Target sequence (the toxin component of a bacterial toxin-antitoxin system): MEIHWSDEKNDLLKQKFGFGFERIVIALSEGMLLDDRRHVNIERYAHQRQLVVEIEGYAFIVPYVETERGVFLKTFFPSRKAVRSREQEQTWQ

Starting binder sequence (an antibody Fv): VH: EVQLLESGGGLVQPGGSLRLSCAASGFTLSDYDMNWVRQAPGKGLEWVSSIDPLDGSTYYADSLKGRFTISRDNSKNTLYLQMNSLRAEDTAVYYCARIQYIAPDIWGQGTLVTVSS VL: QSVLTQPPSASGTPGQRVTISCTGTSSNTGLFNYISWYQQLPGTAPKLLIYGNKRRPSGVPNRFSGSKSGTSASLAISGLRSEDFADYYCGTRDSSSSSYVFGGGTRLEIK

Predicted starting complex, target first:
């Protein structure tokens, strides 16, 4: 399975957030996936799905599409809803 | 503290109906993927149904489609399972569970449903 | 449809380490198939031990650990104690169908 993205979009995201899709891949490898679901706007984006990924206590929504060889990540942006859920799991170790 | 409490189980005849409730406290139920999972006596865990927090879409195990309906009442912070056309093989303890990190992280104590003539 | 296969039983002695296997399949539509593990003590509801293949929720001792390689996952319990007598289940979500699947369970005996 391969994970791809637009290099142009990745550069814009790095300017905006200080990190790009590479950080999403790291979070996925670390098991920090909160959800993998259908896109909320199924009328316009029926073929798209969303990952919800936790990075340093913040949740990010990552729209993606499936490809023959893996996935193509379209963008990411923060989500308020998942932040409170992470706080309930801080005390392991 | 985060808790789930199931109720509404009992003895019912084949072909009958029951409605199970799952009261959530310590969190907002509509923010989470919520599931029903059952366990027949002496058997393993079997997923029954889920309801998506974003659009309210519902999903069911293939063997149960058409007989069971998951729903929620956000004003009461409560999840429901309407069970119709019950069969002896539906006899089980029914758990509700909250999903976080794509896993049932909080489980209720369960409510027993016995389907017997 | 995904199937998770576990041995029906496992055993160990106090202080030792035991592993429980969970072998399954994955689909391209469920690209991020993470394994979770549950402990069910006699007469109680299941309790989450491991999520995201290897992560422990709060309150779970670090002597419980999880790993995954390909379609095979393992739960390891080190420093085995008599209170670890329980049934252990693995689970995964098929994100394409939004369904959840559990293994058949492994009864861990402490000798």
């Amino acid at each position: 399975m391969e994970i791809h993205w637009s290099d142009e979009k990745n550069d814009l995201l790095k300017q905006k957030f200080g990190f790009g899709f590479e950080r999403i891949v790291i979070a996925l490898s670390e098991g920090m996936l909160l959800d993998d679901r259908r896109h909320v706007n199924i009328e316009r984006y029926a073929h798209q799905r969303q990952l919800v990924v936790e990075i340093e206590g913040y949740a990010f929504i990552v729209p993606y599409v499936e490809t023959e060889r893996g996935v193509f990540l379209k963008t990411f942006f923060p989500s308020r809803k998942a932040v409170r859920s992470r706080e309930q799991e801080q005390t392991w170790q | 503290e985060v808790q789930l409490l199931e109720s509404g189980g009992g003895l019912v005849q084949p072909g009958g109906s029951l409605r199970l409730s799952c009261a959530a406290s310590g969190f907002t139920l509509s923010d989470y993927d919520m599931n029903w999972v059952r366990q027949a006596p002496g058997k393993g865990l079997e997923w029954v149904s889920s309801i998506d927090p974003l659009d309210g879409s519902t999903y069911y195990a293939d063997s149960l489609k058409g007989r069971f309906t998951i729903s929620r009442d956000n004003s009461k912070n409560t999840l429901y399972l309407q069970m119709n056309s019950l069969r002896a093989e539906d006899t089980a303890v029914y758990y509700c569970a909250r999903i976080q990190y794509i896993a049932p992280d909080i489980w209720g104590q369960g409510t027993l449903v016995t389907v017997s003539s | 449809q995904s199937v998770l296969t576990q041995p029906p039983s496992a055993s160990g002695t106090p202080g030792q380490r035991v592993t429980i296997s969970c072998t399954g399949t994955s689909s391209n539509t469920g690209l991020f198939n993470y394994i979770s593990w549950y402990q069910q003590l006699p007469g109680t509801a299941p309790k989450l031990l491991i999520y995201g293949n290897k992560r422990r929720p709060s309150g779970v001792p670090n002597r419980f650990s999880g790993s995954k390689s390909g379609t095979s996952a393992s739960l390891a319990i080190s420093g085995l104690r008599s209170e670890d007598f329980a049934d252990y289940y693995c689970g995964t979500r098929d994100s394409s169908s939004s369904s959840y699947v559990f293994g058949g369970g492994t009864r861990l005996e402490i000798k």

Residues were numbered sequentially along each chain, not by an antibody scheme. The prefixes H: and L: mark the binder's heavy and light chains, and unprefixed residues belong to the target. All structures and effects described here came from computational prediction, not measurement, and may not reflect real binding.

The site combined a hydrophobic patch (Leu28, Leu33, Leu34 and Leu51), accessible backbone around Glu30 and Gly31, and charged residues including Asp35, Asp36, Arg37 and Glu54. In the starting design, CDR-H3 lay against Leu33 to Asp35 and Glu54, while CDR-H2 reached Arg37 and Val40. CDR-L1 and CDR-L2 covered the stretch from Leu28 to Leu33, and CDR-L3 met Asp35, Asp36 and Arg49. Each candidate was made from and compared with the best design so far, termed the reference.

When L:Arg55Lys was engineered into CDR-L2, the target was predicted to find the binder an essentially unchanged partner. The arginine had hydrogen-bonded to the Glu30 backbone and rested against Gly31 and Met32, whereas the lysine only packed against Glu30. Another long, positive side chain apparently served about as well, even without that bond. The starting design remained the reference.

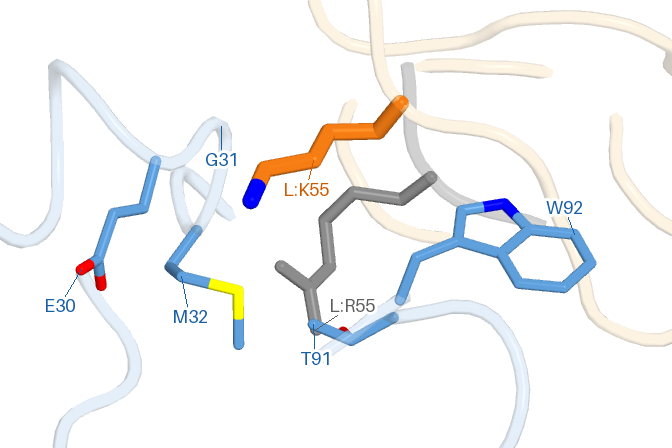
L:Arg55Lys near Glu30, Gly31 and Met32, with the old side chain in gray, the new one in orange and target residues in blue. Dashes in these pictures mark polar contacts in a single prediction; only those that persist from model to model count as bonds in the text.

For L:Arg93Gly, in CDR-L3, predicted affinity was sharply down. The arginine had formed a salt bridge with Asp35, and the candidate could not be placed reliably on the target. Glycine removes the charge and frees the backbone, so lost attraction or a more mobile loop could have been responsible. The mutation was discarded.

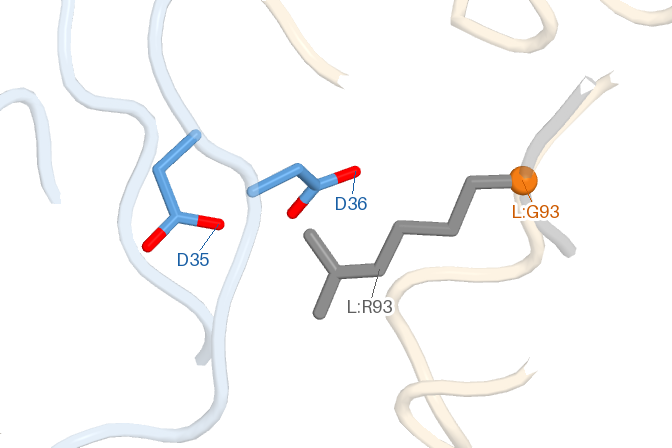
L:Arg93Gly beside target Asp35 and Asp36.

Following the framework mutation L:Tyr51Ser, the binder was expected to bind less tightly than the reference. The tyrosine had only grazed Gly31, and no dependable binding geometry emerged with serine. So marginal a contact did not explain the loss, although the large side chain may have supported neighbouring loops. Tyrosine was kept.

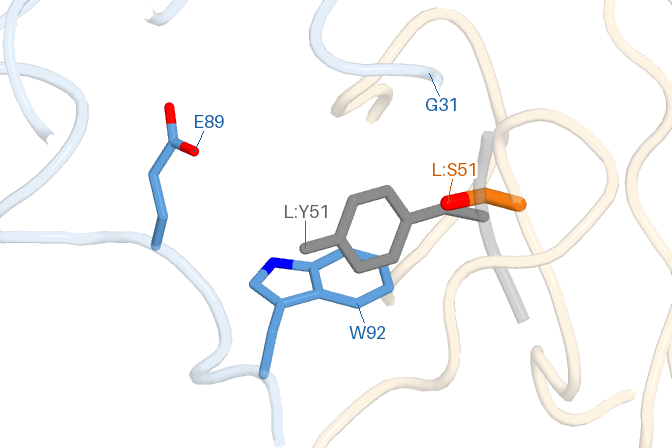
L:Tyr51Ser with target Gly31, Glu89 and Trp92.

Introducing L:Gly52Asn into CDR-L2 gave the target a looser predicted partner. The glycine had been just within reach of Gly31, and the candidate's placement was uncertain. There may have been too little room for a side chain, or the loop may have needed a conformation easiest for glycine. The reference did not change.

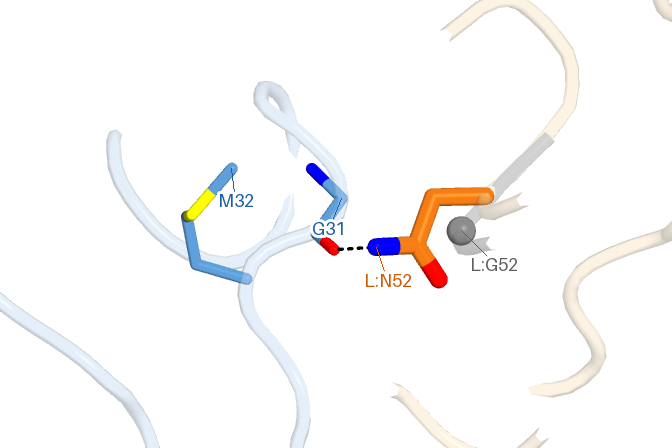
L:Gly52Asn near target Gly31 and Met32.

The candidate carrying L:Arg93Asn registered a fall in computed affinity. Asparagine is polar but short and neutral, so it could not reproduce the arginine's salt bridge to Asp35, and the modelled complex was too uncertain to assign new contacts. Together with the glycine result, this suggested a preference for a long, positive side chain here. Arginine was retained.

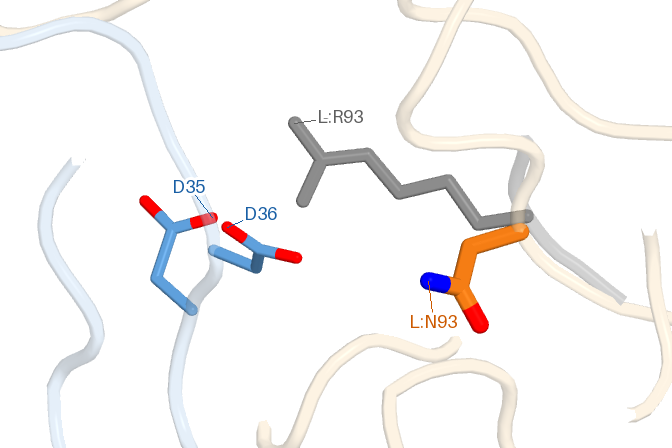
L:Arg93Asn, overlaid on the earlier design's pose, with target Asp35 and Asp36.

After the paired mutations L:Tyr51Leu and L:Ser95Gly, the binder was predicted to hold the target about as tightly as the reference. In the framework, leucine packed against Trp92 in place of the tyrosine's glancing contact with Gly31. In CDR-L3, serine had touched Asp36 and made a backbone hydrogen bond to Arg49, but glycine made no lasting contact. H:Leu54 also parted from Val40. Gains and losses may have cancelled, but the mutations were not examined separately, and neither was carried forward.

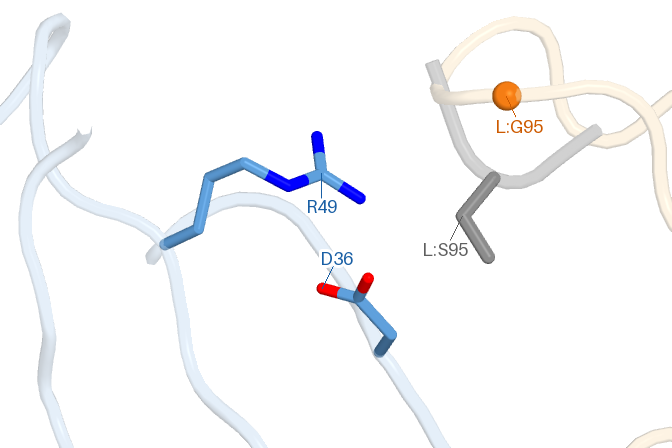
L:Ser95Gly with target Asp36 and Arg49.

With L:Tyr34Leu and L:Arg56Val built in, the binder was modelled as a looser partner for the target. L:Tyr34, in CDR-L1, had hydrogen-bonded to the Leu28 backbone and lain against Gly31 and Leu33, while L:Arg56, in CDR-L2, had no consistent contact. Neither new residue could be positioned with confidence. Loss of the tyrosine's ring and hydroxyl was a plausible cause, but an indirect effect of the valine could not be excluded. Both mutations were dropped.

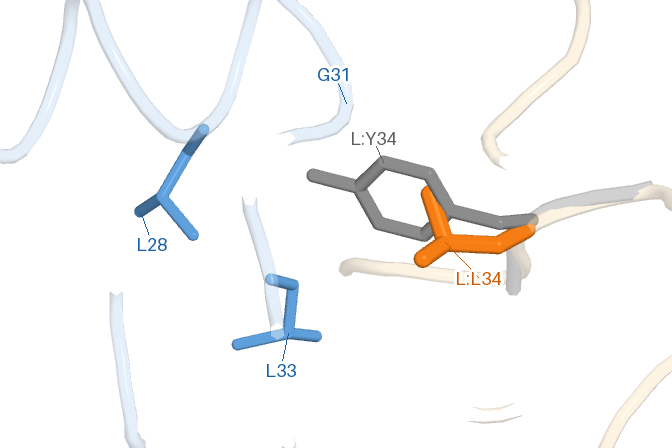
L:Tyr34Leu, overlaid on the earlier design's pose, with target Leu28, Gly31 and Leu33.

For H:Tyr101Arg combined with L:Ser95Arg, predicted affinity was up. In CDR-H3, the arginine preserved the tyrosine's packing against Leu34 and replaced its hydrogen bond to Glu54 with a salt bridge. In CDR-L3, where serine had contacted Asp36 and Arg49, the arginine formed salt bridges with Asp36 and Glu66 and a hydrogen bond to Tyr64, although it lay near the like charge of Arg49.

The binder also shifted on the target. H:Asp55 paired with Arg38, and L:Tyr34 gained hydrogen bonds to the Met32 and Leu33 backbone. The L:Arg93 bridge to Asp35 was lost, as was packing of H:Leu54 against Val40 and H:Ile102 against Leu34. Better matching of the target's acidic residues probably outweighed these losses, though neither mutation could be credited alone. This candidate became the reference.

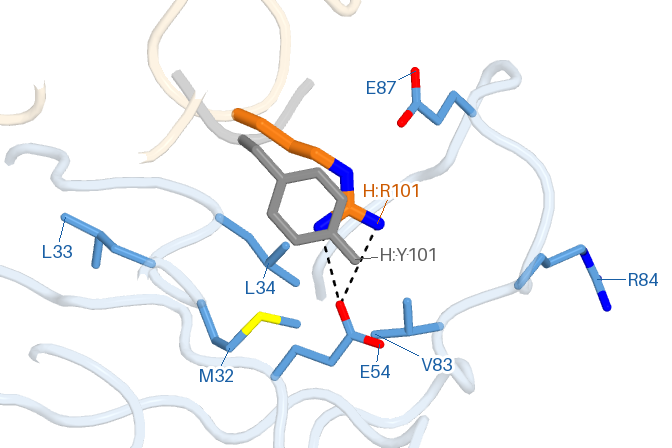
H:Tyr101Arg among target residues including Leu33, Leu34 and Glu54.

Following H:Thr28Asn, in CDR-H1, expected binding was about as tight as that of the new reference. The threonine had merely brushed Glu89, and the asparagine found no stable partner, consistent with a peripheral position. A shift in the complex restored the contact of H:Ile102 with Leu34 and the bridge from L:Arg93 to Asp35, but without a net benefit. The mutation was not adopted.

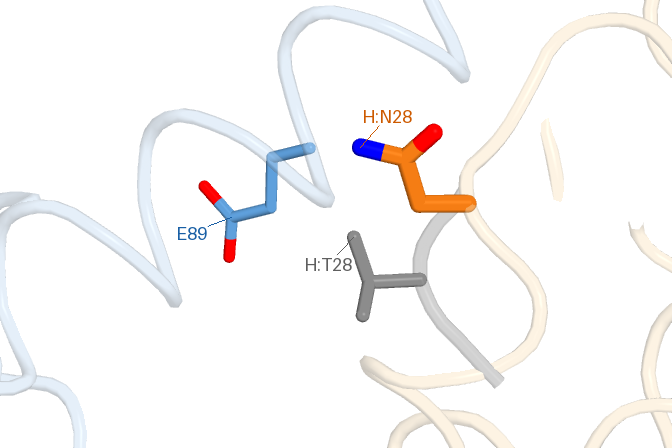
H:Thr28Asn near target Glu89.

When L:Tyr34Phe was introduced, the target was predicted to find the binder a looser partner. The tyrosine had hydrogen-bonded to the backbone of Leu28, Met32 and Leu33. Phenylalanine kept the packing against Gly31 and Leu33 and also touched Leu28, but made none of those bonds. Because the side chains differ only by a hydroxyl, the comparison pointed to that group as an anchor on the target's main chain. Tyrosine stayed.

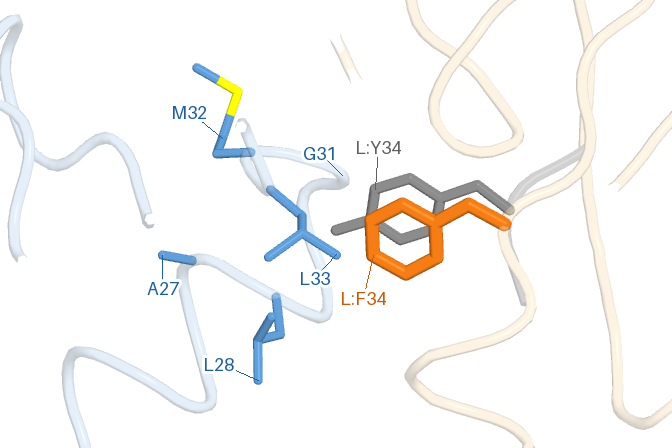
L:Tyr34Phe with target Leu28, Gly31, Met32 and Leu33.

With L:Lys54Asn, in CDR-L2, computed affinity dropped steeply. The lysine had lain against Glu30, and the candidate yielded no trustworthy bound arrangement. Removing a positive charge beside the glutamate may have contributed, although the packing contact alone hardly accounted for so large an effect. Lysine was retained.

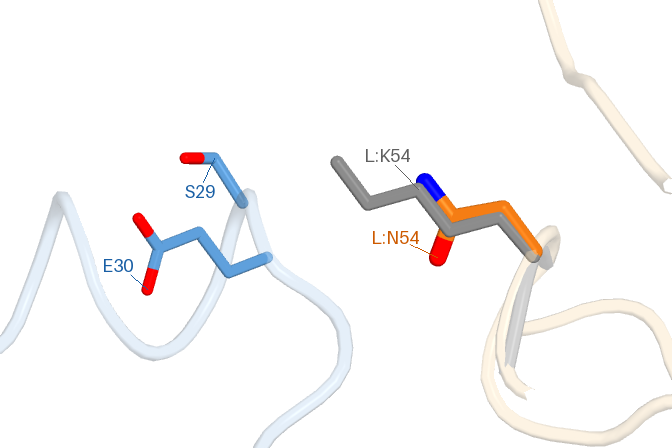
L:Lys54Asn, overlaid on the earlier design's pose, with target Ser29 and Glu30.

After L:Leu31Ile, in CDR-L1, the binder was predicted to bind about as tightly as the reference. The leucine had contacted Ile3 and Leu28, whereas the isoleucine reached only Ile3. The binder resettled, bringing H:Leu54 against Val40 and H:Ile102 against Leu34, which may have offset the loss. A hydrophobic residue of equal size thus seemed tolerated, but the reference kept leucine.

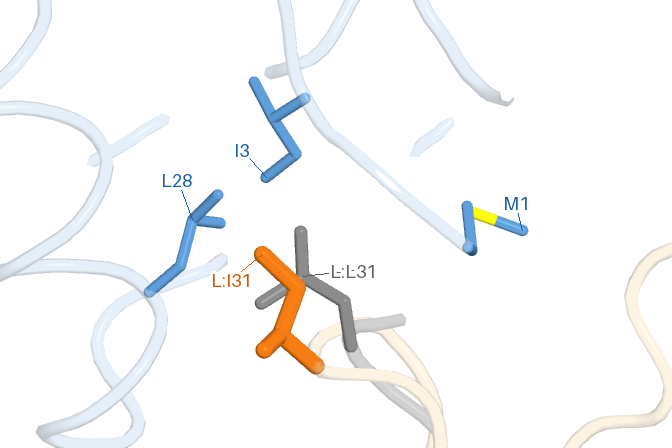
L:Leu31Ile with target Met1, Ile3 and Leu28.

Engineering H:Asp33Tyr into CDR-H1 gave the target a tighter predicted partner. The aspartate had made no persistent contact, while the tyrosine packed against Asp35 and hydrogen-bonded to Asp35 and Arg37. Elsewhere, H:Asp31 formed a salt bridge with Lys81, H:Asp52 did so with Arg37, and H:Ile102 regained Leu34. H:Asp55 lost its bridge to Arg38, and L:Tyr34 its bonds to Met32 and Leu33. The longer, neutral side chain probably helped by spanning a gap and removing negative charge near Asp35. This candidate became the reference.

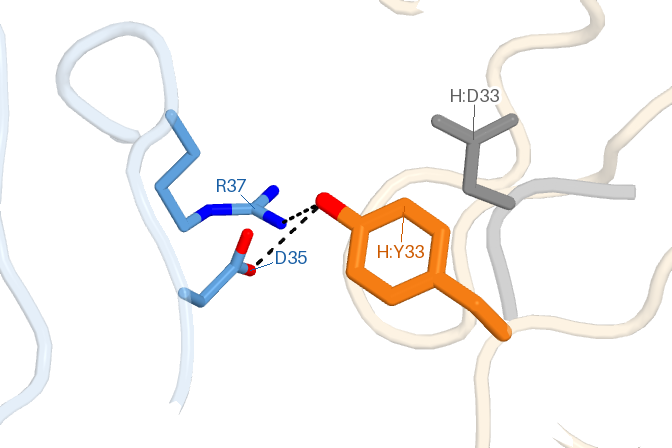
H:Asp33Tyr beside target Asp35 and Arg37.

For L:Phe32Leu, in CDR-L1, modelled affinity rose. The phenylalanine had sat against Leu28, Leu33 and Leu51, and the leucine kept Leu28 and Leu51. As the binder repositioned, H:Leu54 met Val40, L:Leu31 met Ser29, and L:Tyr34 recovered its bond to the Met32 backbone. The bonds of H:Tyr33 and H:Asp52 to Arg37 were lost, along with a salt bridge between L:Lys54 and Glu30. The smaller hydrophobic residue may have let the loop seat better, although this mixed exchange of contacts did not clearly explain the gain. The mutation was carried into the reference.

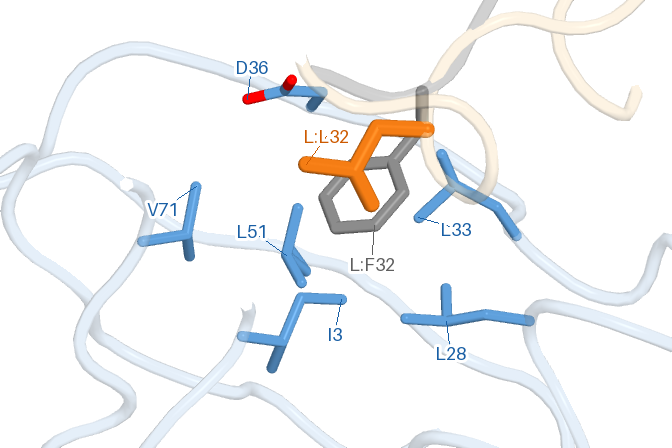
L:Phe32Leu among target residues including Leu28, Leu33 and Leu51.

Following L:Leu31Ala, the binder was expected to hold the target less tightly. The leucine had packed against Ile3 and Ser29, whereas alanine maintained no contact. Since isoleucine had been tolerated earlier, this position appeared to need enough hydrophobic bulk to reach Ile3. The mutation was rejected.

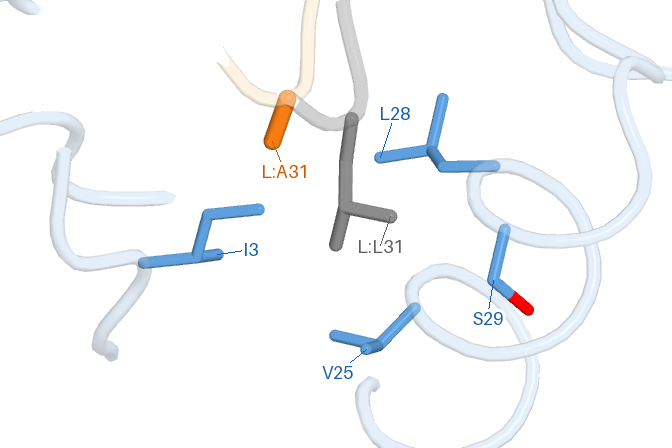
L:Leu31Ala with target Ile3, Val25, Leu28 and Ser29.

The best design overall carried H:Asp33Tyr, H:Tyr101Arg, L:Phe32Leu and L:Ser95Arg, and was predicted to bind far better than the starting design, with a confidently modelled interface.

Final binder sequence: VH: EVQLLESGGGLVQPGGSLRLSCAASGFTLSDYYMNWVRQAPGKGLEWVSSIDPLDGSTYYADSLKGRFTISRDNSKNTLYLQMNSLRAEDTAVYYCARIQRIAPDIWGQGTLVTVSS VL: QSVLTQPPSASGTPGQRVTISCTGTSSNTGLLNYISWYQQLPGTAPKLLIYGNKRRPSGVPNRFSGSKSGTSASLAISGLRSEDFADYYCGTRDRSSSSYVFGGGTRLEIK

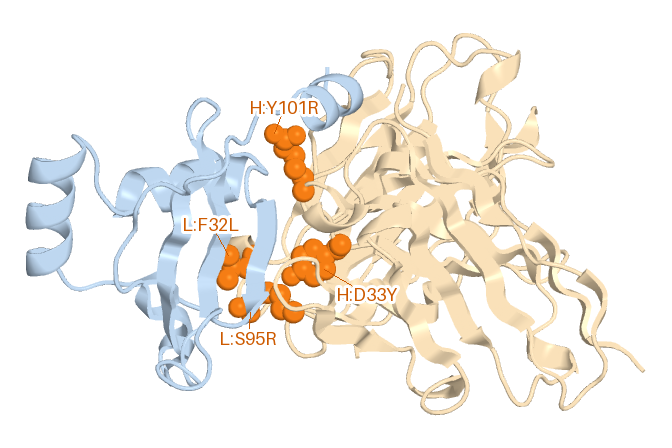
The whole final complex, with the target in pale blue, the binder in pale orange and side chains that differ from the start as orange spheres.

Taken together, the predictions favored long, positive side chains facing the target's acidic residues: L:Arg93 at Asp35, L:Lys54 at Glu30 and, tested only as a pair, H:Arg101 at Glu54 and L:Arg95 at Asp36 and Glu66. They favored tyrosine where a ring could pack while its hydroxyl bonded, as with L:Tyr34 on the backbone of Leu28, Met32 and Leu33, and H:Tyr33 on Asp35. Against Ile3, Leu28 and Leu51 they preferred medium-sized aliphatic residues, namely leucine or isoleucine at L:31 and leucine over phenylalanine at L:32. The final model also placed H:Ile102 on Leu33 to Asp35, polar CDR-H2 residues around Arg38, and L:Leu48, L:Pro57 and H:Asp105 against Trp92, though none of these was varied.

The predictions were indifferent between arginine and lysine at L:55, and between threonine and asparagine at H:28. They disfavored short, neutral replacements for L:Arg93 or L:Lys54, removal of the L:Tyr34 hydroxyl and truncation of L:Leu31. They also disfavored serine at L:51 and asparagine at L:52, even though the original residues there scarcely met the target.